Interviewer: The target is an RNA polymerase sigma-70 region 4 domain-containing protein.

Target sequence: MTTTLVTMPLPTDDPITLYLYGIAWEKAMERLPGPPHSTSGPVTSAEHLALLATLADFSAGLETNILTATYYACEFKVPQAEIGRSCGISRQAVRQRLAKAVAIRETHQRDSPYWDYDYDYLEDE

Starting minibinder sequence: MSEEDQKRFDELMKEFRSIGRRVLKLIIKLLTDEKATGKDYAELLSLYEEGARAHRKIMRILKKS

In silico complex, binder last:
Amino acid sequence: MTTTLVTMPLPTDDPITLYLYGIAWEKAMERLPGPPHSTSGPVTSAEHLALLATLADFSAGLETNILTATYYACEFKVPQAEIGRSCGISRQAVRQRLAKAVAIRETHQRDSPYWDYDYDYLEDE
Amino acid sequence: MSEEDQKRFDELMKEFRSIGRRVLKLIIKLLTDEKATGKDYAELLSLYEEGARAHRKIMRILKKS
Repeated sequence: MTTTLVTMPLPTDDPITLYLYGIAWEKAMERLPGPPHSTSGPVTSAEHLALLATLADFSAGLETNILTATYYACEFKVPQAEIGRSCGISRQAVRQRLAKAVAIRETHQRDSPYWDYDYDYLEDE
Repeated sequence: MSEEDQKRFDELMKEFRSIGRRVLKLIIKLLTDEKATGKDYAELLSLYEEGARAHRKIMRILKKS
């Protein structure tokens, strides 16, 4: 197992991060095959591959949380050099993360098309 | 956001985070534990459905604010 499988902090209450995490959540559900082949037997190869793909989706969700945390650390005036030391990356890499976090936030503002989904329709009532 | 909506949002967020931690734990178990079975996989599928429902309720609160 690689070192990339860590306990992920789950989504912040930041609305943009929550919206993007939900899209990733729905995508992961679509990738998982239907009912298990056997409830008492071992996981099949096809199920294992689907789980690996789902974990890749969680990795993308984790990156979004890292970008959001970087954005808010800068808003709280944490110096970029200190952020870099804490994360084990260069100050330049921190600046690149911040630029990406800002771009994501500008793309996914509340009035973006992604916020136009009708959440009033609840299938499970 | 009203005080009632904020309280409900906070409760739903706790539920969604809990579901997410259980999902991640199950994914790791299913990938790494020789004792994992299709029962664990079925639980994972159920948790994903629960998470989707919790997330939709959260976004409904945020959309109206």

All structures and binding effects here are computed, and none of these binders has been made or measured.

The first design carries the binder edit p.Val23Ser. What happens?

Designer: Val23, in the binder's first helix, rests against the target's Trp25 and Phe58. With serine it is a far poorer predicted binder than the start, which remains the reference. No reliable bound arrangement emerges, probably because a small hydroxyl group is a poor partner for two aromatic rings.

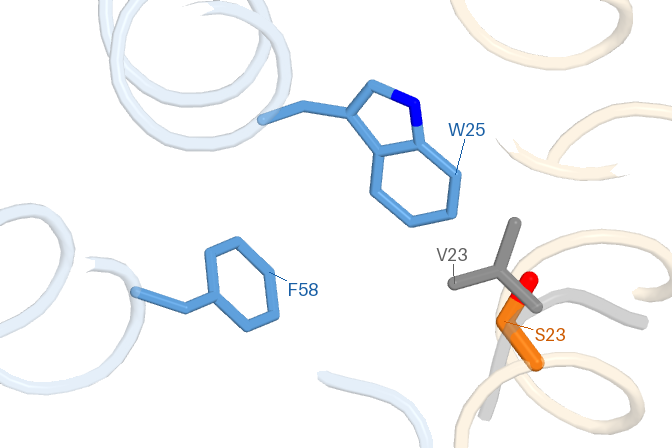
The edit p.Val23Ser, with the old side chain in gray, the new one in orange and target Trp25 and Phe58 in blue. In every panel, a dashed line is a polar contact in that particular model; the text follows the consensus of the predictions, so the two can differ.

Interviewer: What about p.Leu30Met?

Designer: Leu30, further along that helix, touches target Leu51. Methionine comes out behind in the prediction. The binder's placement becomes uncertain, and a branched leucine may simply fit here better than a flexible chain.

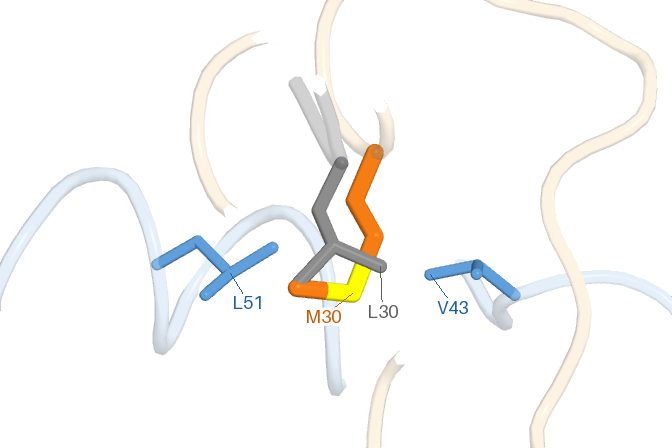
The edit p.Leu30Met beside target Val43 and Leu51.

Interviewer: And p.Ala52Met, in the second helix?

Designer: Ala52 lies against target Met29. The edit brings a large predicted loss. There is no dependable model of the complex, but the space plausibly holds only a small side chain.

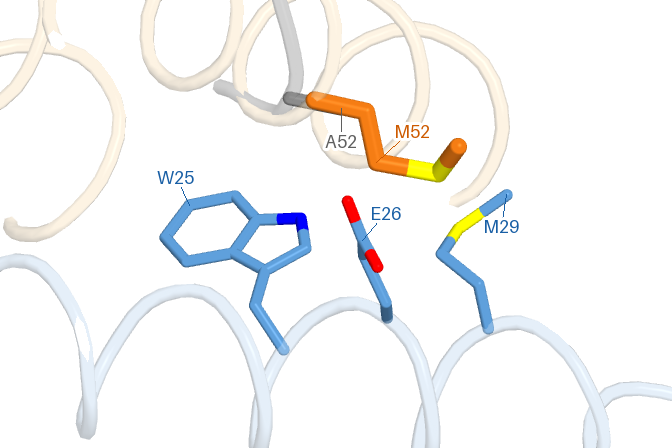
The edit p.Ala52Met with target Trp25, Glu26 and Met29.

Interviewer: How does the neighboring p.Gly51Ile fare?

Designer: Gly51 only grazes target Trp25. This design is expected to be a much weaker binder. It finds no clear position on the target, perhaps because isoleucine takes room needed by the tryptophan or the binder's own helices.

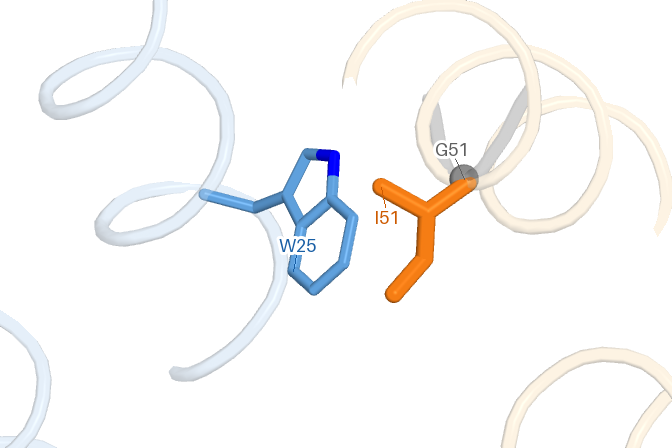
The edit p.Gly51Ile, overlaid on the reference pose, near target Trp25.

Interviewer: What does p.Phe16Asp do?

Designer: Phe16, in the first helix, nestles among target Pro11, Leu18, Tyr21 and Trp25. Aspartate comes out far behind in the prediction. The binding mode is unresolved, likely because a broad nonpolar surface gives way to a charge that is costly to bury.

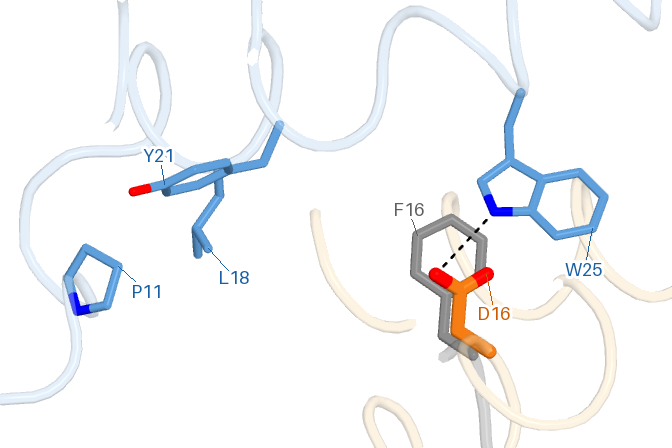
The edit p.Phe16Asp among target Pro11, Leu18, Tyr21 and Trp25.

Interviewer: And p.Ile27Phe?

Designer: Ile27, on the same helix, meets target Leu51, Thr54, Leu55 and Phe58. The predicted loss is large. No trustworthy complex results, which suggests that being hydrophobic is insufficient and that the rigid ring has the wrong shape.

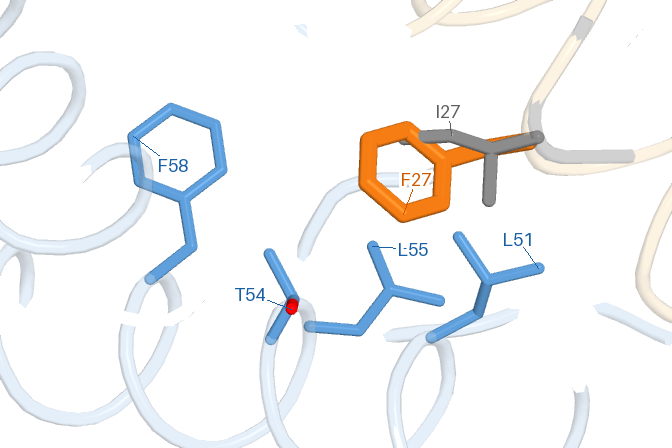
The edit p.Ile27Phe facing target Leu51, Thr54, Leu55 and Phe58.

Interviewer: What comes of p.Gly20Asp?

Designer: Gly20, in the first helix, just brushes target Leu10 and Trp25. This design is a better predicted binder and becomes the reference. Asp20 hydrogen-bonds to target Tyr21 and lies against that ring, Trp25 and Phe58. Elsewhere, binder Arg17 gains a hydrogen bond to target Thr12 and a salt bridge with target Asp13, while binder Leu31 reaches target Leu55. The aspartate probably fills spare room while finding a polar partner for its carboxylate.

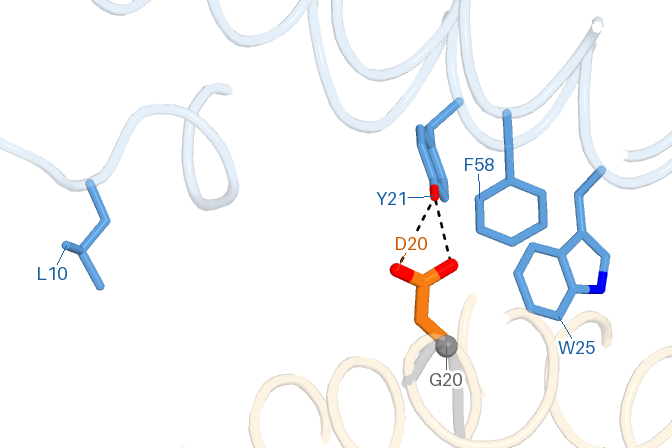
The edit p.Gly20Asp with target Leu10, Tyr21, Trp25 and Phe58.

Interviewer: With Asp20 carried forward, what about p.Ile27Tyr?

Designer: In this reference, Ile27 contacts target Thr54, Leu55 and Phe58. Tyrosine comes out behind in the prediction. It touches target Leu51, Thr54 and Leu55 and hydrogen-bonds to Thr54, but misses Phe58. Among other shifts, binder Val23 also loses target Phe58, and binder Leu31 loses target Leu51. As with phenylalanine, a ring seems to disturb the packing, and the new hydrogen bond apparently cannot compensate.

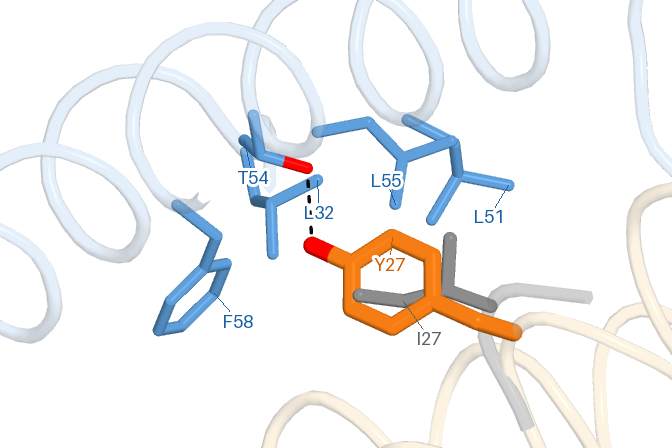
The edit p.Ile27Tyr with target Leu32, Leu51, Thr54, Leu55 and Phe58.

Interviewer: How does p.Arg56Met do?

Designer: Arg56, in the second helix, leans on target Tyr119 and Leu122. The edit gives a predicted gain and joins Asp20 in the reference. Met56 has no lasting contact with the target, and binder Arg60 loses its salt bridge to target Asp120, so the contacts do not explain the gain.

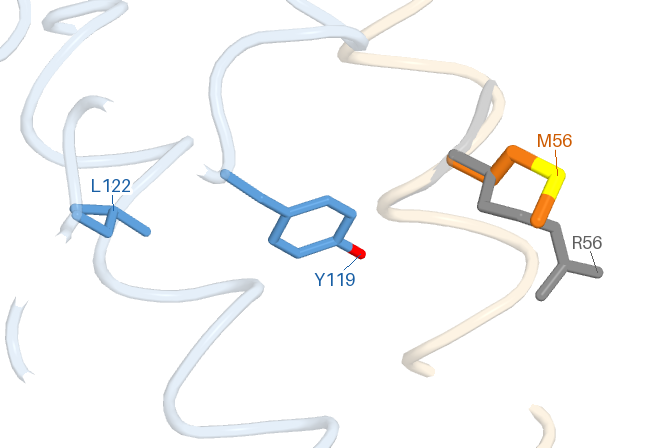
The edit p.Arg56Met near target Tyr119 and Leu122.

Interviewer: And p.Leu31Arg?

Designer: Leu31, late in the first helix, sits against target His48, Leu51, Leu52 and Leu55. Arginine makes this a far poorer predicted binder. No convincing bound structure appears, presumably because the leucine-rich patch offers little to stabilize a charge.

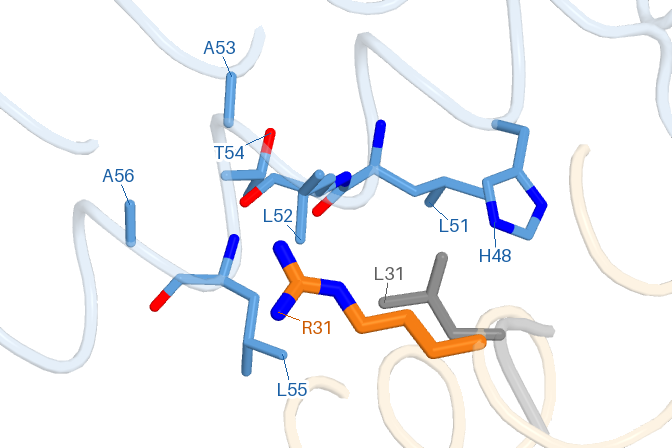
The edit p.Leu31Arg, overlaid on the reference pose, with target residues including His48, Leu51, Leu52 and Leu55.

Interviewer: What happens with p.Ile19Tyr?

Designer: Ile19, in the first helix, touches target Trp25. The prediction is about level, so the reference stays. Tyr19 only skims the tryptophan, while binder Met13 picks up target Thr12. Close contact from position 19 may matter little.

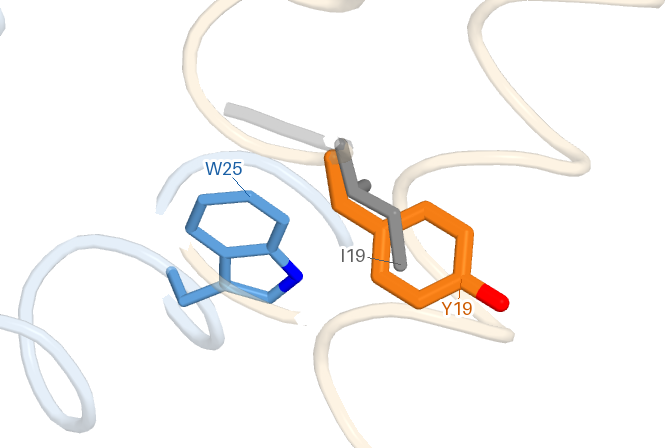
The edit p.Ile19Tyr beside target Trp25.

Interviewer: What about p.Leu45Met?

Designer: Leu45, in the second helix, rests on Leu32 in a target loop. The design is expected to be a weaker binder. Met45 shifts to target Gly34 and Pro35, and binder Leu44 takes up Leu32. Binder Tyr41 also loses its hydrogen bond to the backbone of target Pro33, so the longer chain may unsettle the fit of this loop.

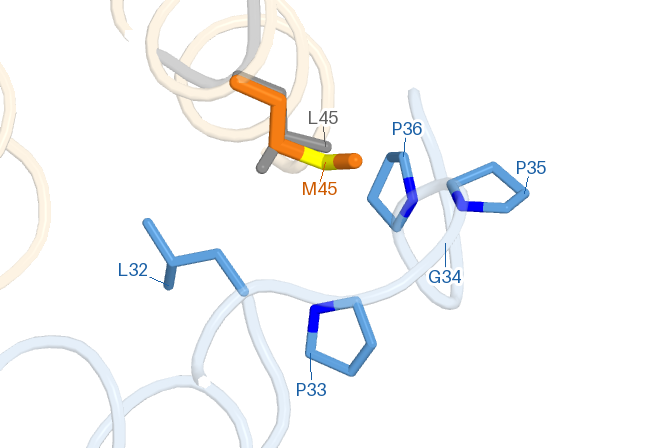
The edit p.Leu45Met along target Leu32 through Pro36.

Interviewer: And p.Tyr48Glu?

Designer: Tyr48, in the second helix, contacts target Trp25, Ala28, Met29, Leu32 and Thr54, and its backbone hydrogen-bonds to Trp25. The result is a large predicted loss. The binder has no well-defined placement, likely because glutamate cannot replace a ring in such nonpolar surroundings.

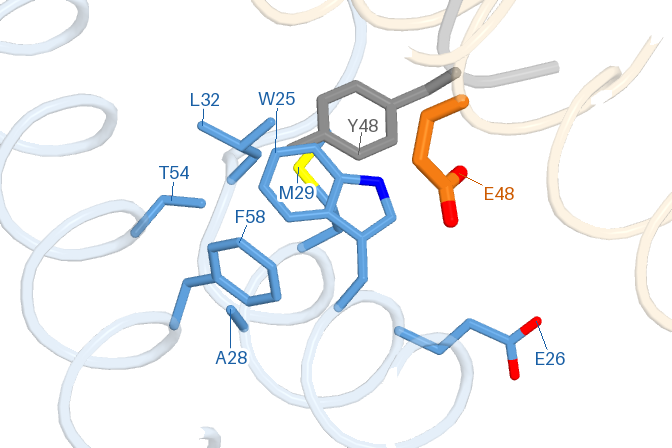
The edit p.Tyr48Glu with target residues including Trp25, Ala28, Met29, Leu32 and Thr54.

Interviewer: How does p.Leu44Val fare?

Designer: Leu44, also in the second helix, makes only glancing contact with target Leu32 and Leu51. Valine comes out ahead in the prediction and enters the reference alongside Asp20 and Met56. It merely grazes Leu32, leaving no clear explanation in the contacts.

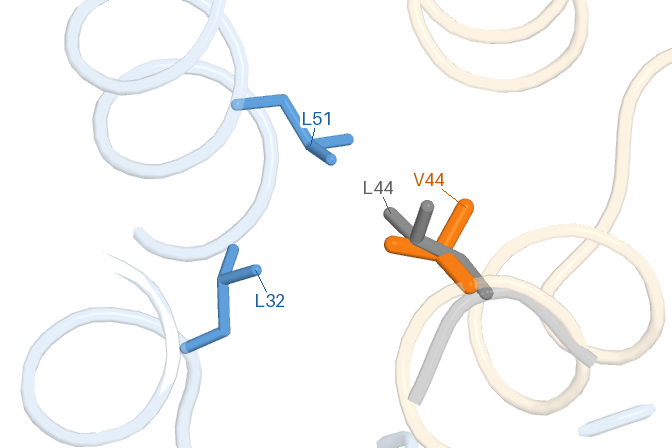
The edit p.Leu44Val near target Leu32 and Leu51.

Interviewer: What does p.Lys64Gln do?

Designer: Lys64, at the end of the second helix, has no persistent target contact. Predicted binding is essentially unchanged, and the edit is not kept. Binder Met13 gains contact with target Thr12, but the glutamine finds no steady partner, consistent with a position outside the interface.

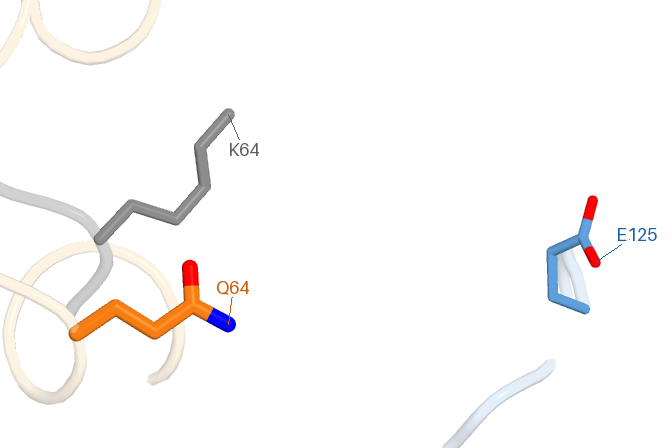
The edit p.Lys64Gln with target Glu125.

Interviewer: And p.Leu24Val?

Designer: Leu24, in the first helix, now lies against target Phe58. Valine gives a poorer predicted binder. It still touches Phe58, though binder Tyr41 loses target Leu32. The shorter side chain may cover the ring less well.

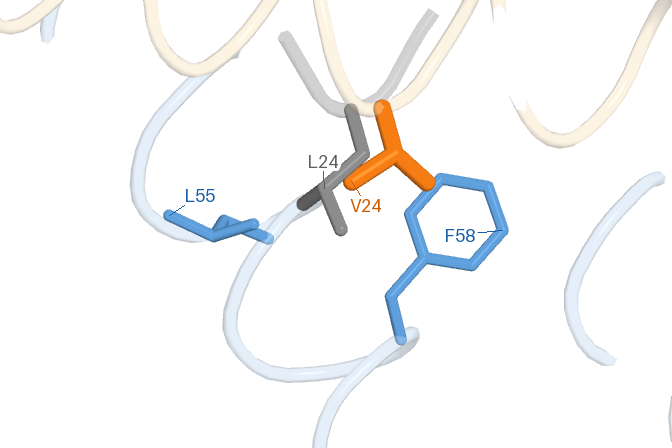
The edit p.Leu24Val beside target Leu55 and Phe58.

Interviewer: What comes of p.Asp20Ser?

Designer: Asp20 hydrogen-bonds to target Tyr21 and contacts both it and Trp25. Serine comes out far behind in the prediction, with no reliable bound arrangement. Losing the carboxylate probably contributes, but glycine allowed a defined complex earlier, so that is unlikely to be the whole reason.

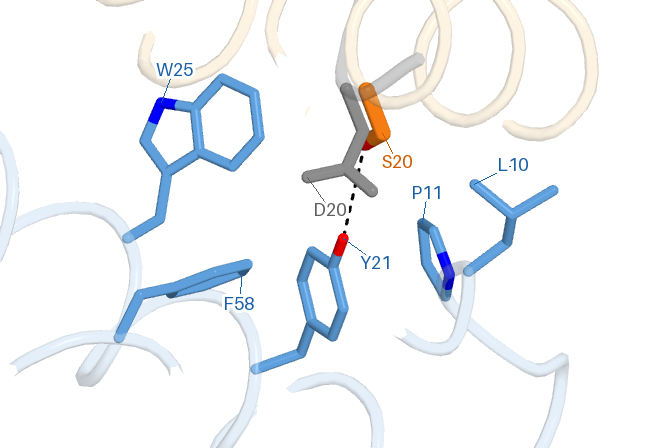
The edit p.Asp20Ser with target Leu10, Pro11, Tyr21, Trp25 and Phe58.

Interviewer: Which design is best overall?

Designer: The one carrying p.Gly20Asp/p.Leu44Val/p.Arg56Met. It is expected to be a much stronger binder than the start, and its interface is predicted with confidence.

Final sequence: MSEEDQKRFDELMKEFRSIDRRVLKLIIKLLTDEKATGKDYAEVLSLYEEGARAHMKIMRILKKS

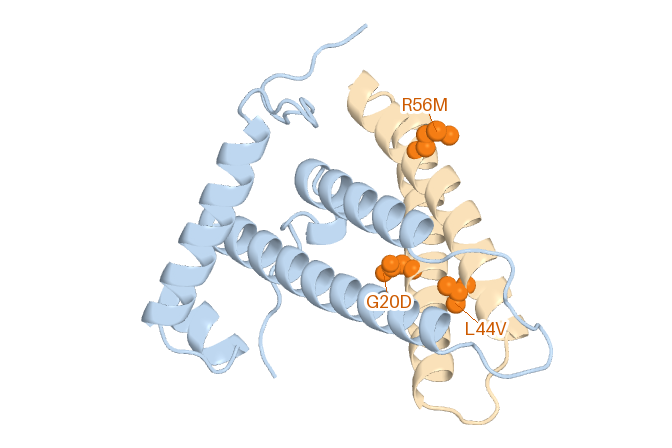
The final complex, with the target in pale blue, the binder in pale orange and the edited Asp20, Val44 and Met56 side chains as orange spheres.

Interviewer: What does this target want from a binder?

Designer: The predictions favor a closely fitted hydrophobic face. Aromatic Phe16 and Tyr48 on the binder both meet target Trp25. The binder's branched aliphatic Val23, Leu24, Ile27, Leu30 and Leu31 cover the patch around target Leu51, Leu55 and Phe58, while binder Leu45 and Tyr41 hold the loop around target Leu32. Within this face, binder position 20 favors aspartate, hydrogen-bonded to target Tyr21. Valine at 44 and methionine at 56 are also preferred, for reasons the contacts leave open.

On the binder, the predictions argue against bulk at 51 and 52, rings at 27, serine at 20 or 23, and the charges tried at 16, 31 and 48. Even mild replacements of the leucines at 24, 30 and 45 bring predicted losses, so shape appears to matter along with hydrophobicity.